A binder for this site has to cover exposed hydrophobic side chains while also accommodating the charges around them, with lysines on one side and acidic residues on the other. The surface is mostly helical and belongs to a DUF1987 domain-containing protein from Bacteroidota.

Target sequence: MDVLSIKGTSQYPEVLLNKKKGSLEFSGNSLPEDAKGFFEPIIDWINDYIQSPCEQTTISFRMIYYNTPSSKIIFQLLKKFEGIQKNEQSKVLVHWYYADDDIDMREAGGDYSENVKIPFKLIAYKE

Starting minibinder, 84 residues: SPEEQARAVYERILTQLEEYPGFDPDPALADAVASVRAEAGGDAEILINKMMGHVSRMDDELSRDFLLMLLQSAKRKVDEARAQ

Folding the sequences together gives this model.
């Protein structure tokens, strides 16, 4: 599957994954009742992508809120991309967007950045 | 307060350990978690440091590294608040 697209809701993130562009985009809210079940097709797509990744991979997060199970899955997927960055299979960059008044979201991006070896750009936006 | 924030992070971690679907807890870890709740007496730094010790010995690397990230964030917040 070259493109995976999931429409966002008040409880589920918008997801746009594009194999040919090497682009993964996540936005909105993540409060799934079954986080493992919701993210399973996303993880499957990523597992396929990392077999033959683009020379450059961009992962964008524009999250408003996410629960702890979602936070762990974000860490899991970042560790997979850390692997292909380390093996020089792809140049991976994370764009972490946060509302300029959302200190918690800014700090969350910083925490991920310090705990995975992938370059992050922390990008403030005005709501 | 920094103690309340650190306790909230600690409770999130306990929830992950107790409710994680693939989690097969070592009985000693389950006892240690219960003991940490009882022994800390509300002191956030003691809670965080004891929990770091237990989490560091987990075999599951992904869960261990994720939980250590949460604990390190909580410790930073406590340290910053106490430096005020």
């Amino acid at each position: 599957m070259d493109v995976l697209s999931i429409k966002g809701t008040s409880q589920y993130p918008e997801v746009l994954l594009n194999k040919k562009k090497g682009s993964l985009e996540f936005s909105g809210n993540s409060l799934p009742e079954d986080a493992k079940g919701f993210f399973e097709p996303i993880i499957d797509w990523i597992n396929d992508y990392i077999q033959s990744p683009c020379e450059q991979t961009t992962i964008s997060f524009r999250m408003i809120y996410y629960n702890t199970p979602s936070s762990k899955i974000i860490f899991q997927l970042l560790k997979k991309f850390e692997g292909i960055q380390k093996n020089e299979q792809s140049k991976v960059l994370v764009h972490w967007y946060y509302a300029d008044d959302d200190i918690d979201m800014r700090e969350a991006g910083g925490d991920y950045s310090e705990n995975v070896k992938i370059p992050f750009k922390l990008i403030a936006y005005k709501e | 307060s920094p103690e309340e924030q650190a306790r909230a992070v600690y409770e999130r971690i306990l929830t992950q350990l107790e409710e994680y679907p693939g989690f097969d807890p070592d009985p000693a870890l389950a006892d240690a978690v219960a003991s940490v709740r009882a022994e800390a007496g509300g002191d956030a730094e003691i809670l965080i440091n004891k929990m770091m010790g237990h989490v560091s010995r987990m075999d599951d690397e992904l869960s261990r590294d994720f939980l250590l990230m949460l604990l390190q964030s909580a410790k930073r917040k406590v340290d910053e608040a106490r430096a005020q």

The starting binder relied mainly on helix 4. Its Leu62, Asp65, Phe66 and Met69 gathered around target Phe75, while its Ser63, Ser73, Arg76 and Lys77 made polar contacts. From helix 1, Gln16 and Tyr20 rested against target Thr68 and Lys72, respectively. All structures here, and every gain, loss or lack of change, were computed rather than measured.

Y20K was predicted to leave the stability of the complex about the same. Tyr20, on binder helix 1, had lain against target Lys72, and the substitution put a second positive charge there. That apparently cost little, perhaps because flexible lysines can turn away from each other. The starting design remained the parent sequence.

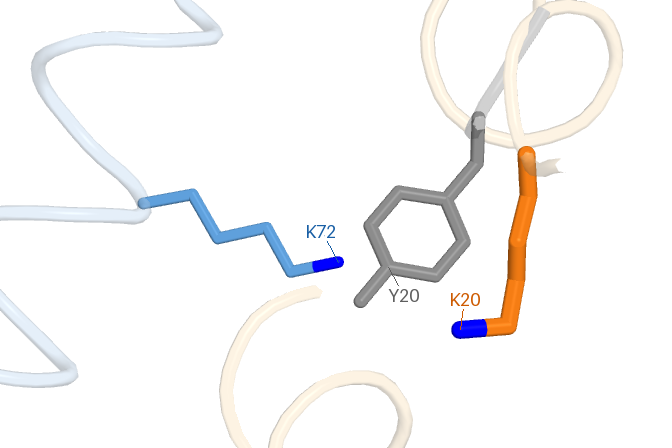
Y20K beside target Lys72, with the old side chain in gray, the new one in orange and the target in blue. Throughout, dashed lines are the polar contacts of just the one model drawn; only those that persist from model to model count as bonds in the text.

The mutant L62R+F66Y was predicted to destabilize the complex severely. On binder helix 4, Leu62 had touched target Phe75 and Gln76, and Phe66 had fitted against target Thr68, Ser71, Lys72 and Phe75. The mutant could not be placed reliably. Adding a charge and a hydroxyl to this nonpolar cluster may have disrupted it, but their effects could not be separated.

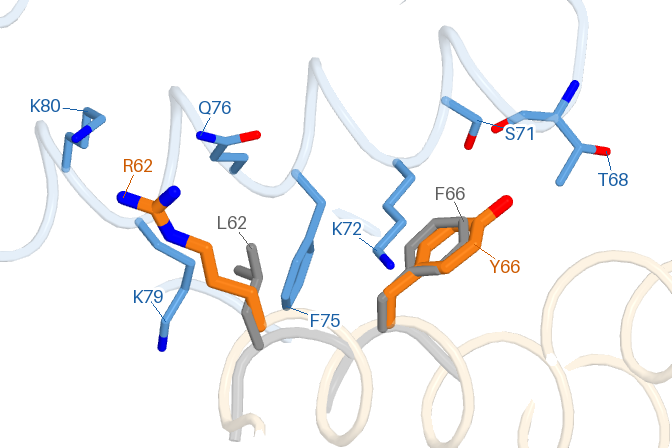
L62R+F66Y laid onto the parent's pose, near target Thr68, Ser71, Lys72, Phe75 and Gln76.

Destabilization was predicted for M69I. Binder Met69 had stretched from helix 4 to target Phe75, Asp111, Tyr112 and Asn115, of which isoleucine kept only Phe75 and Asn115. The hydrogen bond from binder Ser73 to target Asp111 also disappeared. A shorter, beta-branched side chain probably lacked the reach for this patch.

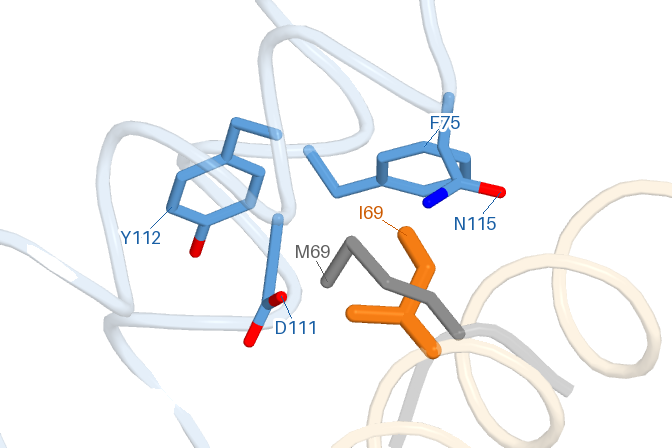
M69I among target Phe75, Asp111, Tyr112 and Asn115.

R76I was predicted to stabilize the complex greatly, and the mutant became the parent sequence. Arg76 on binder helix 4 had formed a salt bridge with target Asp111, whereas isoleucine made no lasting target contact. The gains appeared elsewhere: binder Phe23 settled against target Lys36 and Pro69, and binder Asp24 paired with target Lys72. Giving up the original bridge may have let the binder sit better on the helix 1 side.

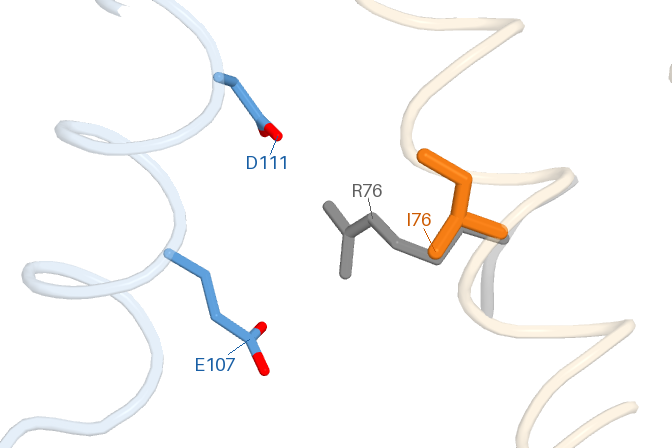
R76I with target Glu107 and Asp111.

On that new parent, S63D+M69Y was predicted to be strongly destabilizing. Binder residue 63 traded its hydrogen bond to target Lys72 for a salt bridge, and Tyr69 kept the methionine's partners. Binder Lys77 gained a bridge to target Asp111, but binder Asp24 lost target Lys72 and binder Ser73 lost target Asp111. The new aspartate may have competed with Asp24 for the same lysine, although the tyrosine could also have been responsible.

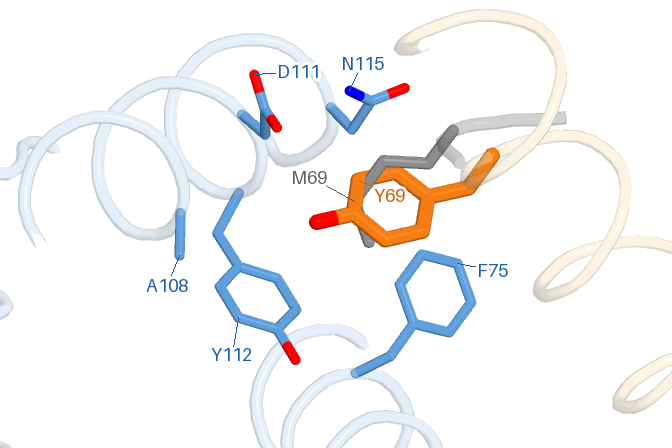
M69Y, from S63D+M69Y, among target Phe75, Ala108, Asp111, Tyr112 and Asn115.

For P2V, the prediction was a much less stable complex. Neither proline nor valine, at the start of binder helix 1, made a persistent contact with the target, so the contacts did not explain this result.

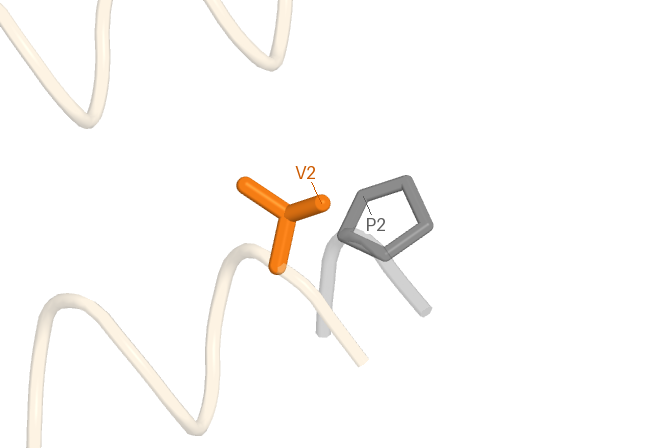
P2V with the old binder laid onto the new pose and no target residue close enough to draw.

D65E+M69K was predicted to destabilize the complex heavily. Binder Asp65 and Met69 had both leaned on target Phe75, and the mutant had no dependable binding mode. Lysine has roughly the reach of methionine, but its charge may have been unwelcome beside the rings of target Phe75 and Tyr112, even with Asp111 nearby. The glutamate's share was unknown.

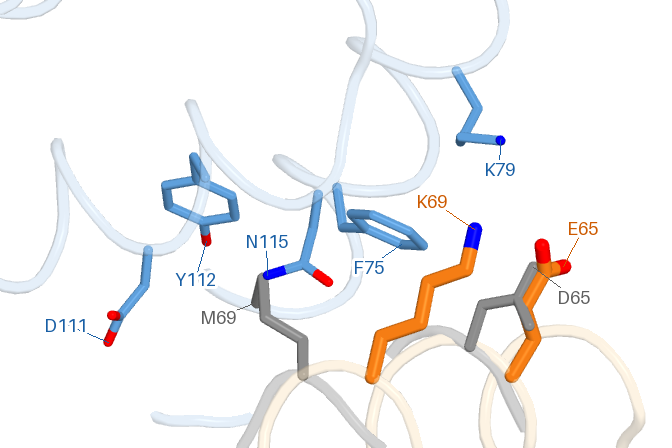
D65E+M69K near target Phe75, Lys79, Asp111, Tyr112 and Asn115.

M69N alone brought a large predicted destabilization. Where binder Met69 had spanned the patch from target Phe75 to Tyr112, no trustworthy arrangement emerged with asparagine. A short, polar amide would probably cover those rings poorly and be costly to remove from water.

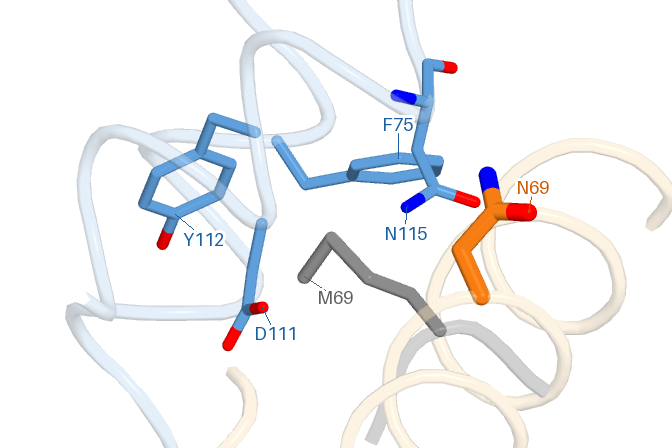
M69N laid onto the parent's pose, with target Phe75, Asp111, Tyr112 and Asn115.

With M69W, predicted stability was essentially unchanged. Tryptophan reached target Phe75, Asp111, Tyr112 and Asn115, as methionine had. Binder Lys77 gained packing against target Glu107 and a salt bridge to Asp111, while binder Ser73 lost its hydrogen bond to that aspartate. The patch seemed to have room for a large hydrophobic group, but the parent sequence kept Met69.

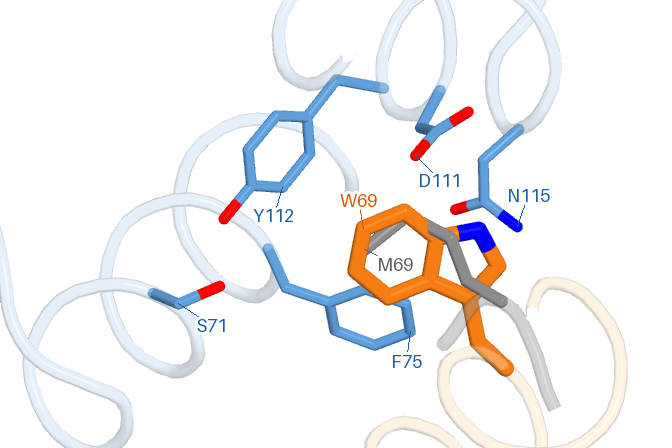
M69W among target Ser71, Phe75, Asp111, Tyr112 and Asn115.

S63W was predicted to destabilize the complex sharply. The small serine on binder helix 4 had hydrogen-bonded to target Lys72. Tryptophan lay against that lysine instead, and the binder shifted. Binder Glu19 lost its hydrogen bond to target Thr68, and binder Tyr20 lost both its hydrogen bond and its packing with target Lys72. The bulky ring probably displaced helix 1.

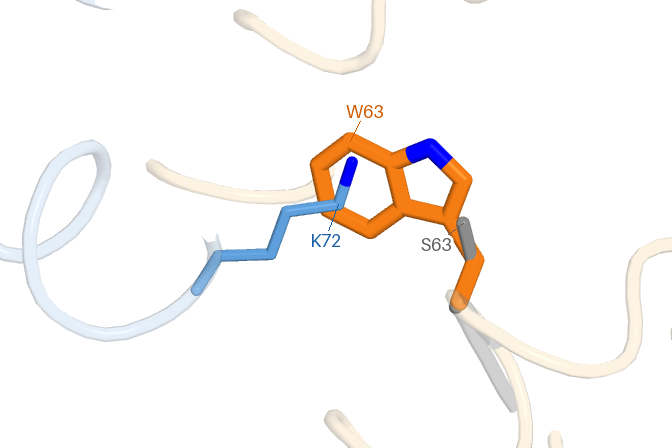
S63W beside target Lys72.

The combination Y20Q+D24E lowered the predicted stability of the complex. Binder Tyr20 had engaged target Lys72, and Asp24, in the loop after helix 1, had bridged target Lys36 and Lys72. Neither replacement held on to the target, and binder Phe23 came away from target Lys36 and Pro69. Keeping the negative charge at position 24 was not enough to preserve its bridges in this mutant.

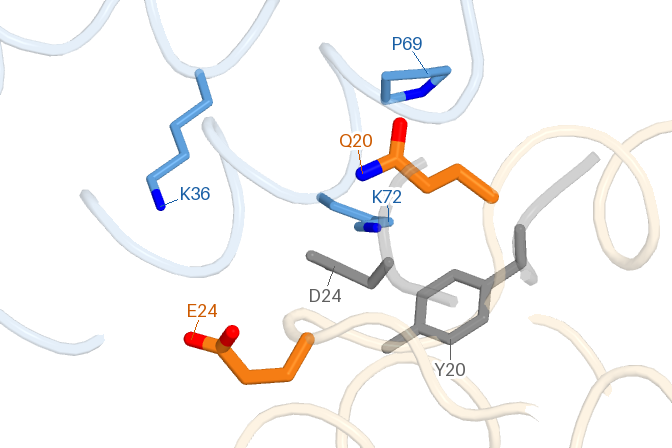
Y20Q+D24E near target Lys36, Pro69 and Lys72.

A large destabilization was predicted for E19A+D65T. Alanine removed the hydrogen bond from binder Glu19 to target Thr68, while threonine at position 65 still touched target Phe75. Binder Phe23 lost target Lys36 and Pro69, and binder Asp24 lost target Lys72. Glu19 may have helped hold the end of helix 1 in place, though neither substitution was tested alone.

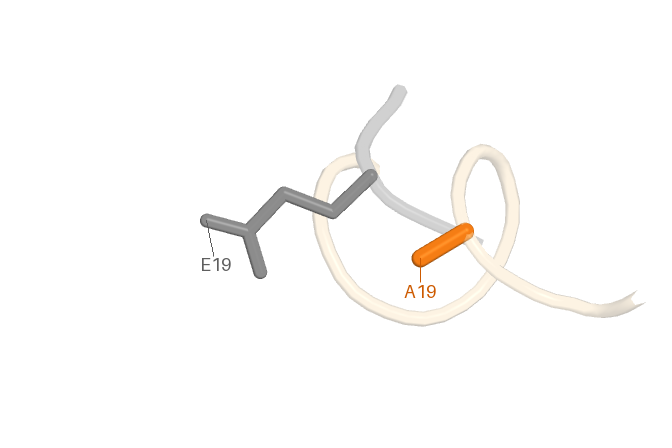
E19A, from E19A+D65T, with the old binder laid onto the new pose and no target residue within drawing range.

F66Y by itself was predicted to destabilize the complex greatly. The added hydroxyl hydrogen-bonded to target Ser71, and the ring stayed against Ser71, Lys72 and Phe75 but left Thr68. Binder Glu19 also lost its bond to target Thr68, and binder Phe23 lost target Lys36 and Pro69. Making room for one oxygen apparently disturbed more than the new hydrogen bond repaid.

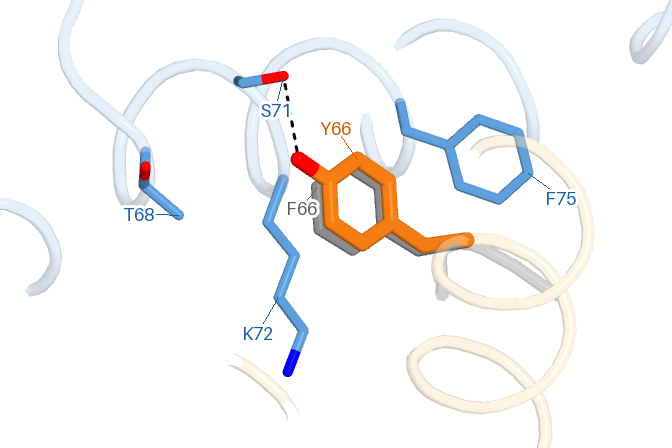
F66Y against target Thr68, Ser71, Lys72 and Phe75.

F23D+F66Y gave a far less stable predicted complex than the parent sequence. Phe23 on binder helix 1 had nestled among target Ala35, Lys36, Pro69 and Ile73. Aspartate gave up that largely nonpolar contact and sat near the like charge of target Asp34. Binder Tyr66 again bonded to target Ser71, while binder Asp24 and Ser63 lost their links to target Lys72. Since F66Y was already very damaging alone, the cost of F23D remained uncertain.

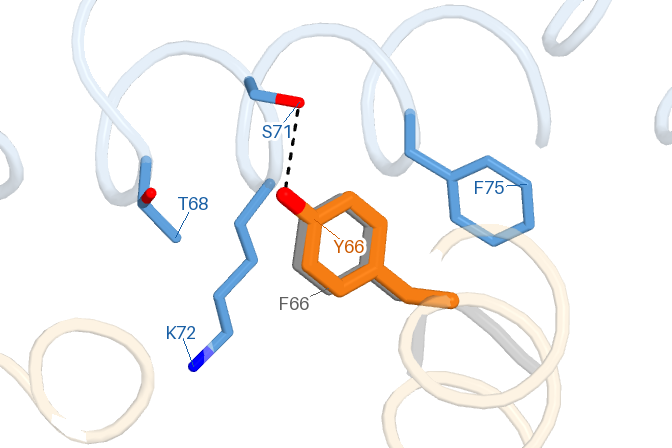
F66Y, from F23D+F66Y, with target Thr68, Ser71, Lys72 and Phe75.

E19L+M69F was predicted to be severely destabilizing. In the parent, binder Glu19 had bonded to target Thr68 and binder Met69 had covered the patch by target Tyr112, but the mutant's position was too uncertain to assign contacts. Leucine cannot make that hydrogen bond, which offers one explanation. Still, tolerance of tryptophan at position 69 did not guarantee that phenylalanine would fit.

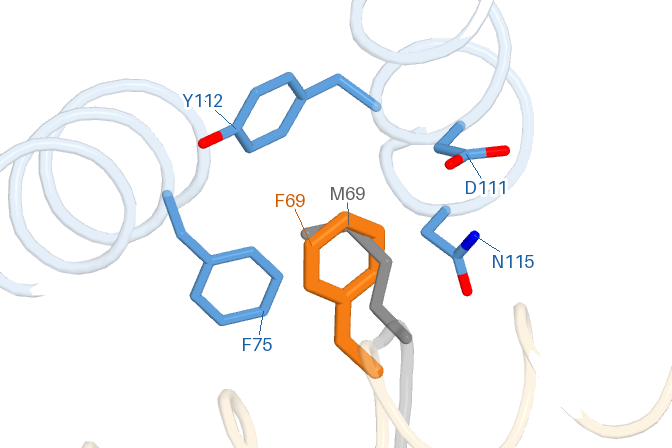
M69F, from E19L+M69F, near target Phe75, Asp111, Tyr112 and Asn115.

Predicted stability fell steeply with D65F. Like the aspartate before it, the new ring on binder helix 4 touched target Phe75. However, binder Phe23 lost target Lys36 and Pro69, and binder Asp24 lost its bridge to target Lys72. The extra bulk may have tilted the binder away from those more distant partners.

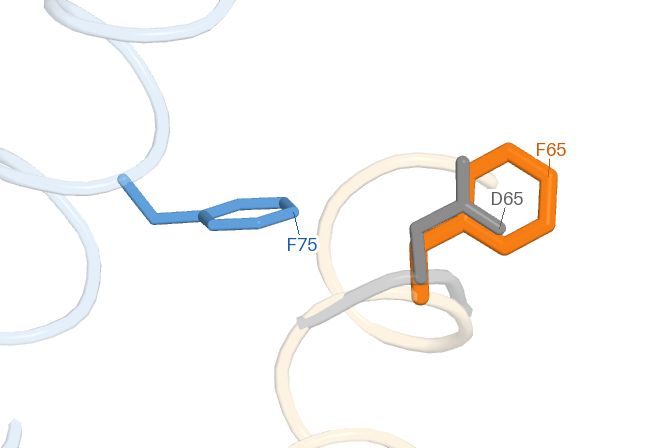
D65F beside target Phe75.

Y20F+P21L was predicted to stabilize the complex, and both substitutions joined R76I in the parent sequence. Binder Phe20 stayed against target Lys72 without the tyrosine's hydrogen bond, and position 21 had no sustained target contact before or after. Replacing proline with helix-friendly leucine could have improved the end of helix 1, but this mutant alone could not assign the credit.

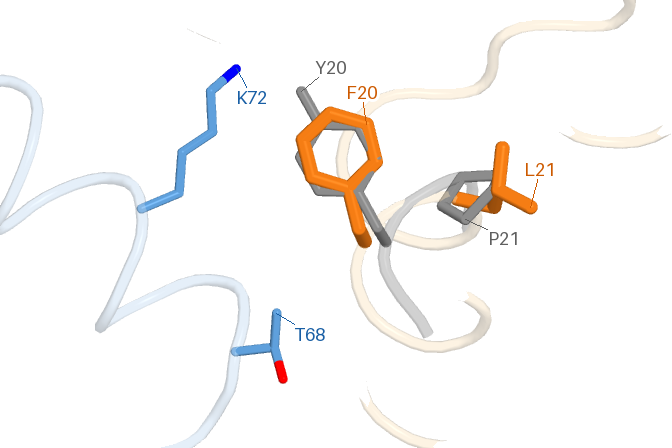
Y20F+P21L near target Thr68 and Lys72.

K77R was predicted to have little effect on stability, so the parent sequence kept lysine. Either side chain on binder helix 4 formed a salt bridge with target Glu107, suggesting that the positive charge mattered more than its shape. Binder Glu80 also came near that target glutamate, with no evident net penalty.

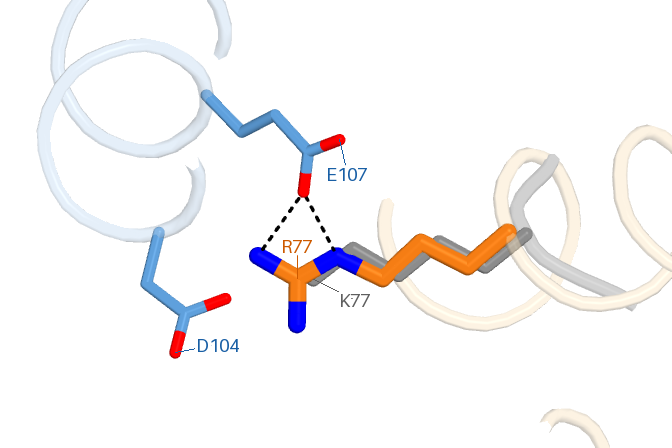
K77R with target Asp104 and Glu107.

The reversion F20Y was predicted neither to stabilize nor to destabilize the complex appreciably, and it was not carried forward. Tyrosine restored the hydrogen bond to target Lys72. Meanwhile, binder Arg12 and Asp24 lost bridges to target Asp104 and Lys36, respectively, and binder Leu62 lost contact with target Lys72. Because this mutant retained Leu21, it pointed to P21L as the likelier source of the earlier gain.

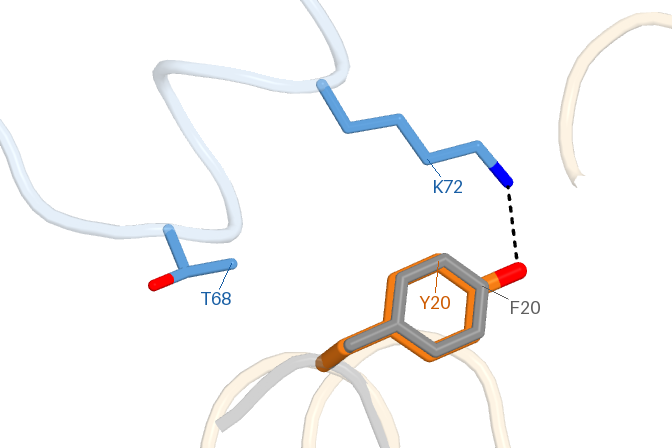
F20Y near target Thr68 and Lys72.

The best design overall was Y20F+P21L+R76I, with a confidently modelled interface and a complex predicted to be far more stable than the starting one.

Final sequence: SPEEQARAVYERILTQLEEFLGFDPDPALADAVASVRAEAGGDAEILINKMMGHVSRMDDELSRDFLLMLLQSAKIKVDEARAQ

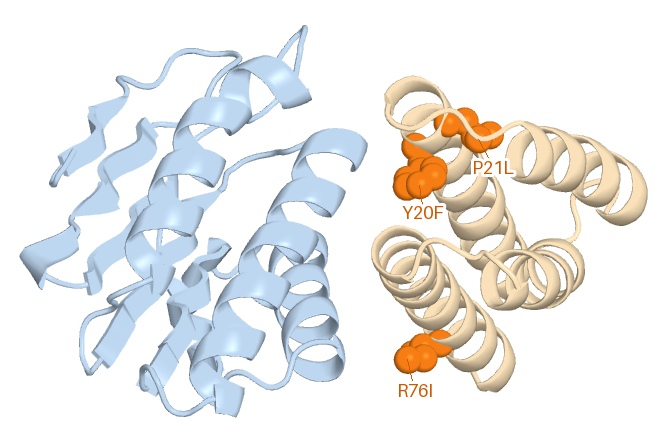
The whole final complex, with the target in pale blue, the binder in pale orange and the Y20F+P21L+R76I side chains as orange spheres.

The predictions favored a hydrophobic core on binder helix 4, with Leu62, Phe66 and Met69 around target Phe75. Position 66 did better without a hydroxyl. Position 69 suited a long-reaching hydrophobic side chain, methionine or tryptophan, over isoleucine or asparagine. On helix 1, Phe23 covered target Ala35, Lys36, Pro69 and Ile73, and either phenylalanine or tyrosine served at position 20.

Around that core, the favored design matched binder Glu19 with target Thr68, Asp24 with target Lys36 and Lys72, and a small Ser63 with target Lys72. Binder Arg12, Ser73 and a positive residue at 77 met target Asp104, Asp111 and Glu107, respectively. The predictions also favored isoleucine over arginine at 76, and probably leucine over proline at 21, although neither held a target contact. They argued against bulky rings at 63 or 65, valine in place of Pro2, and substitutions that drew binder Phe23 and Asp24 off the target, even when a new hydrogen bond or salt bridge came in exchange.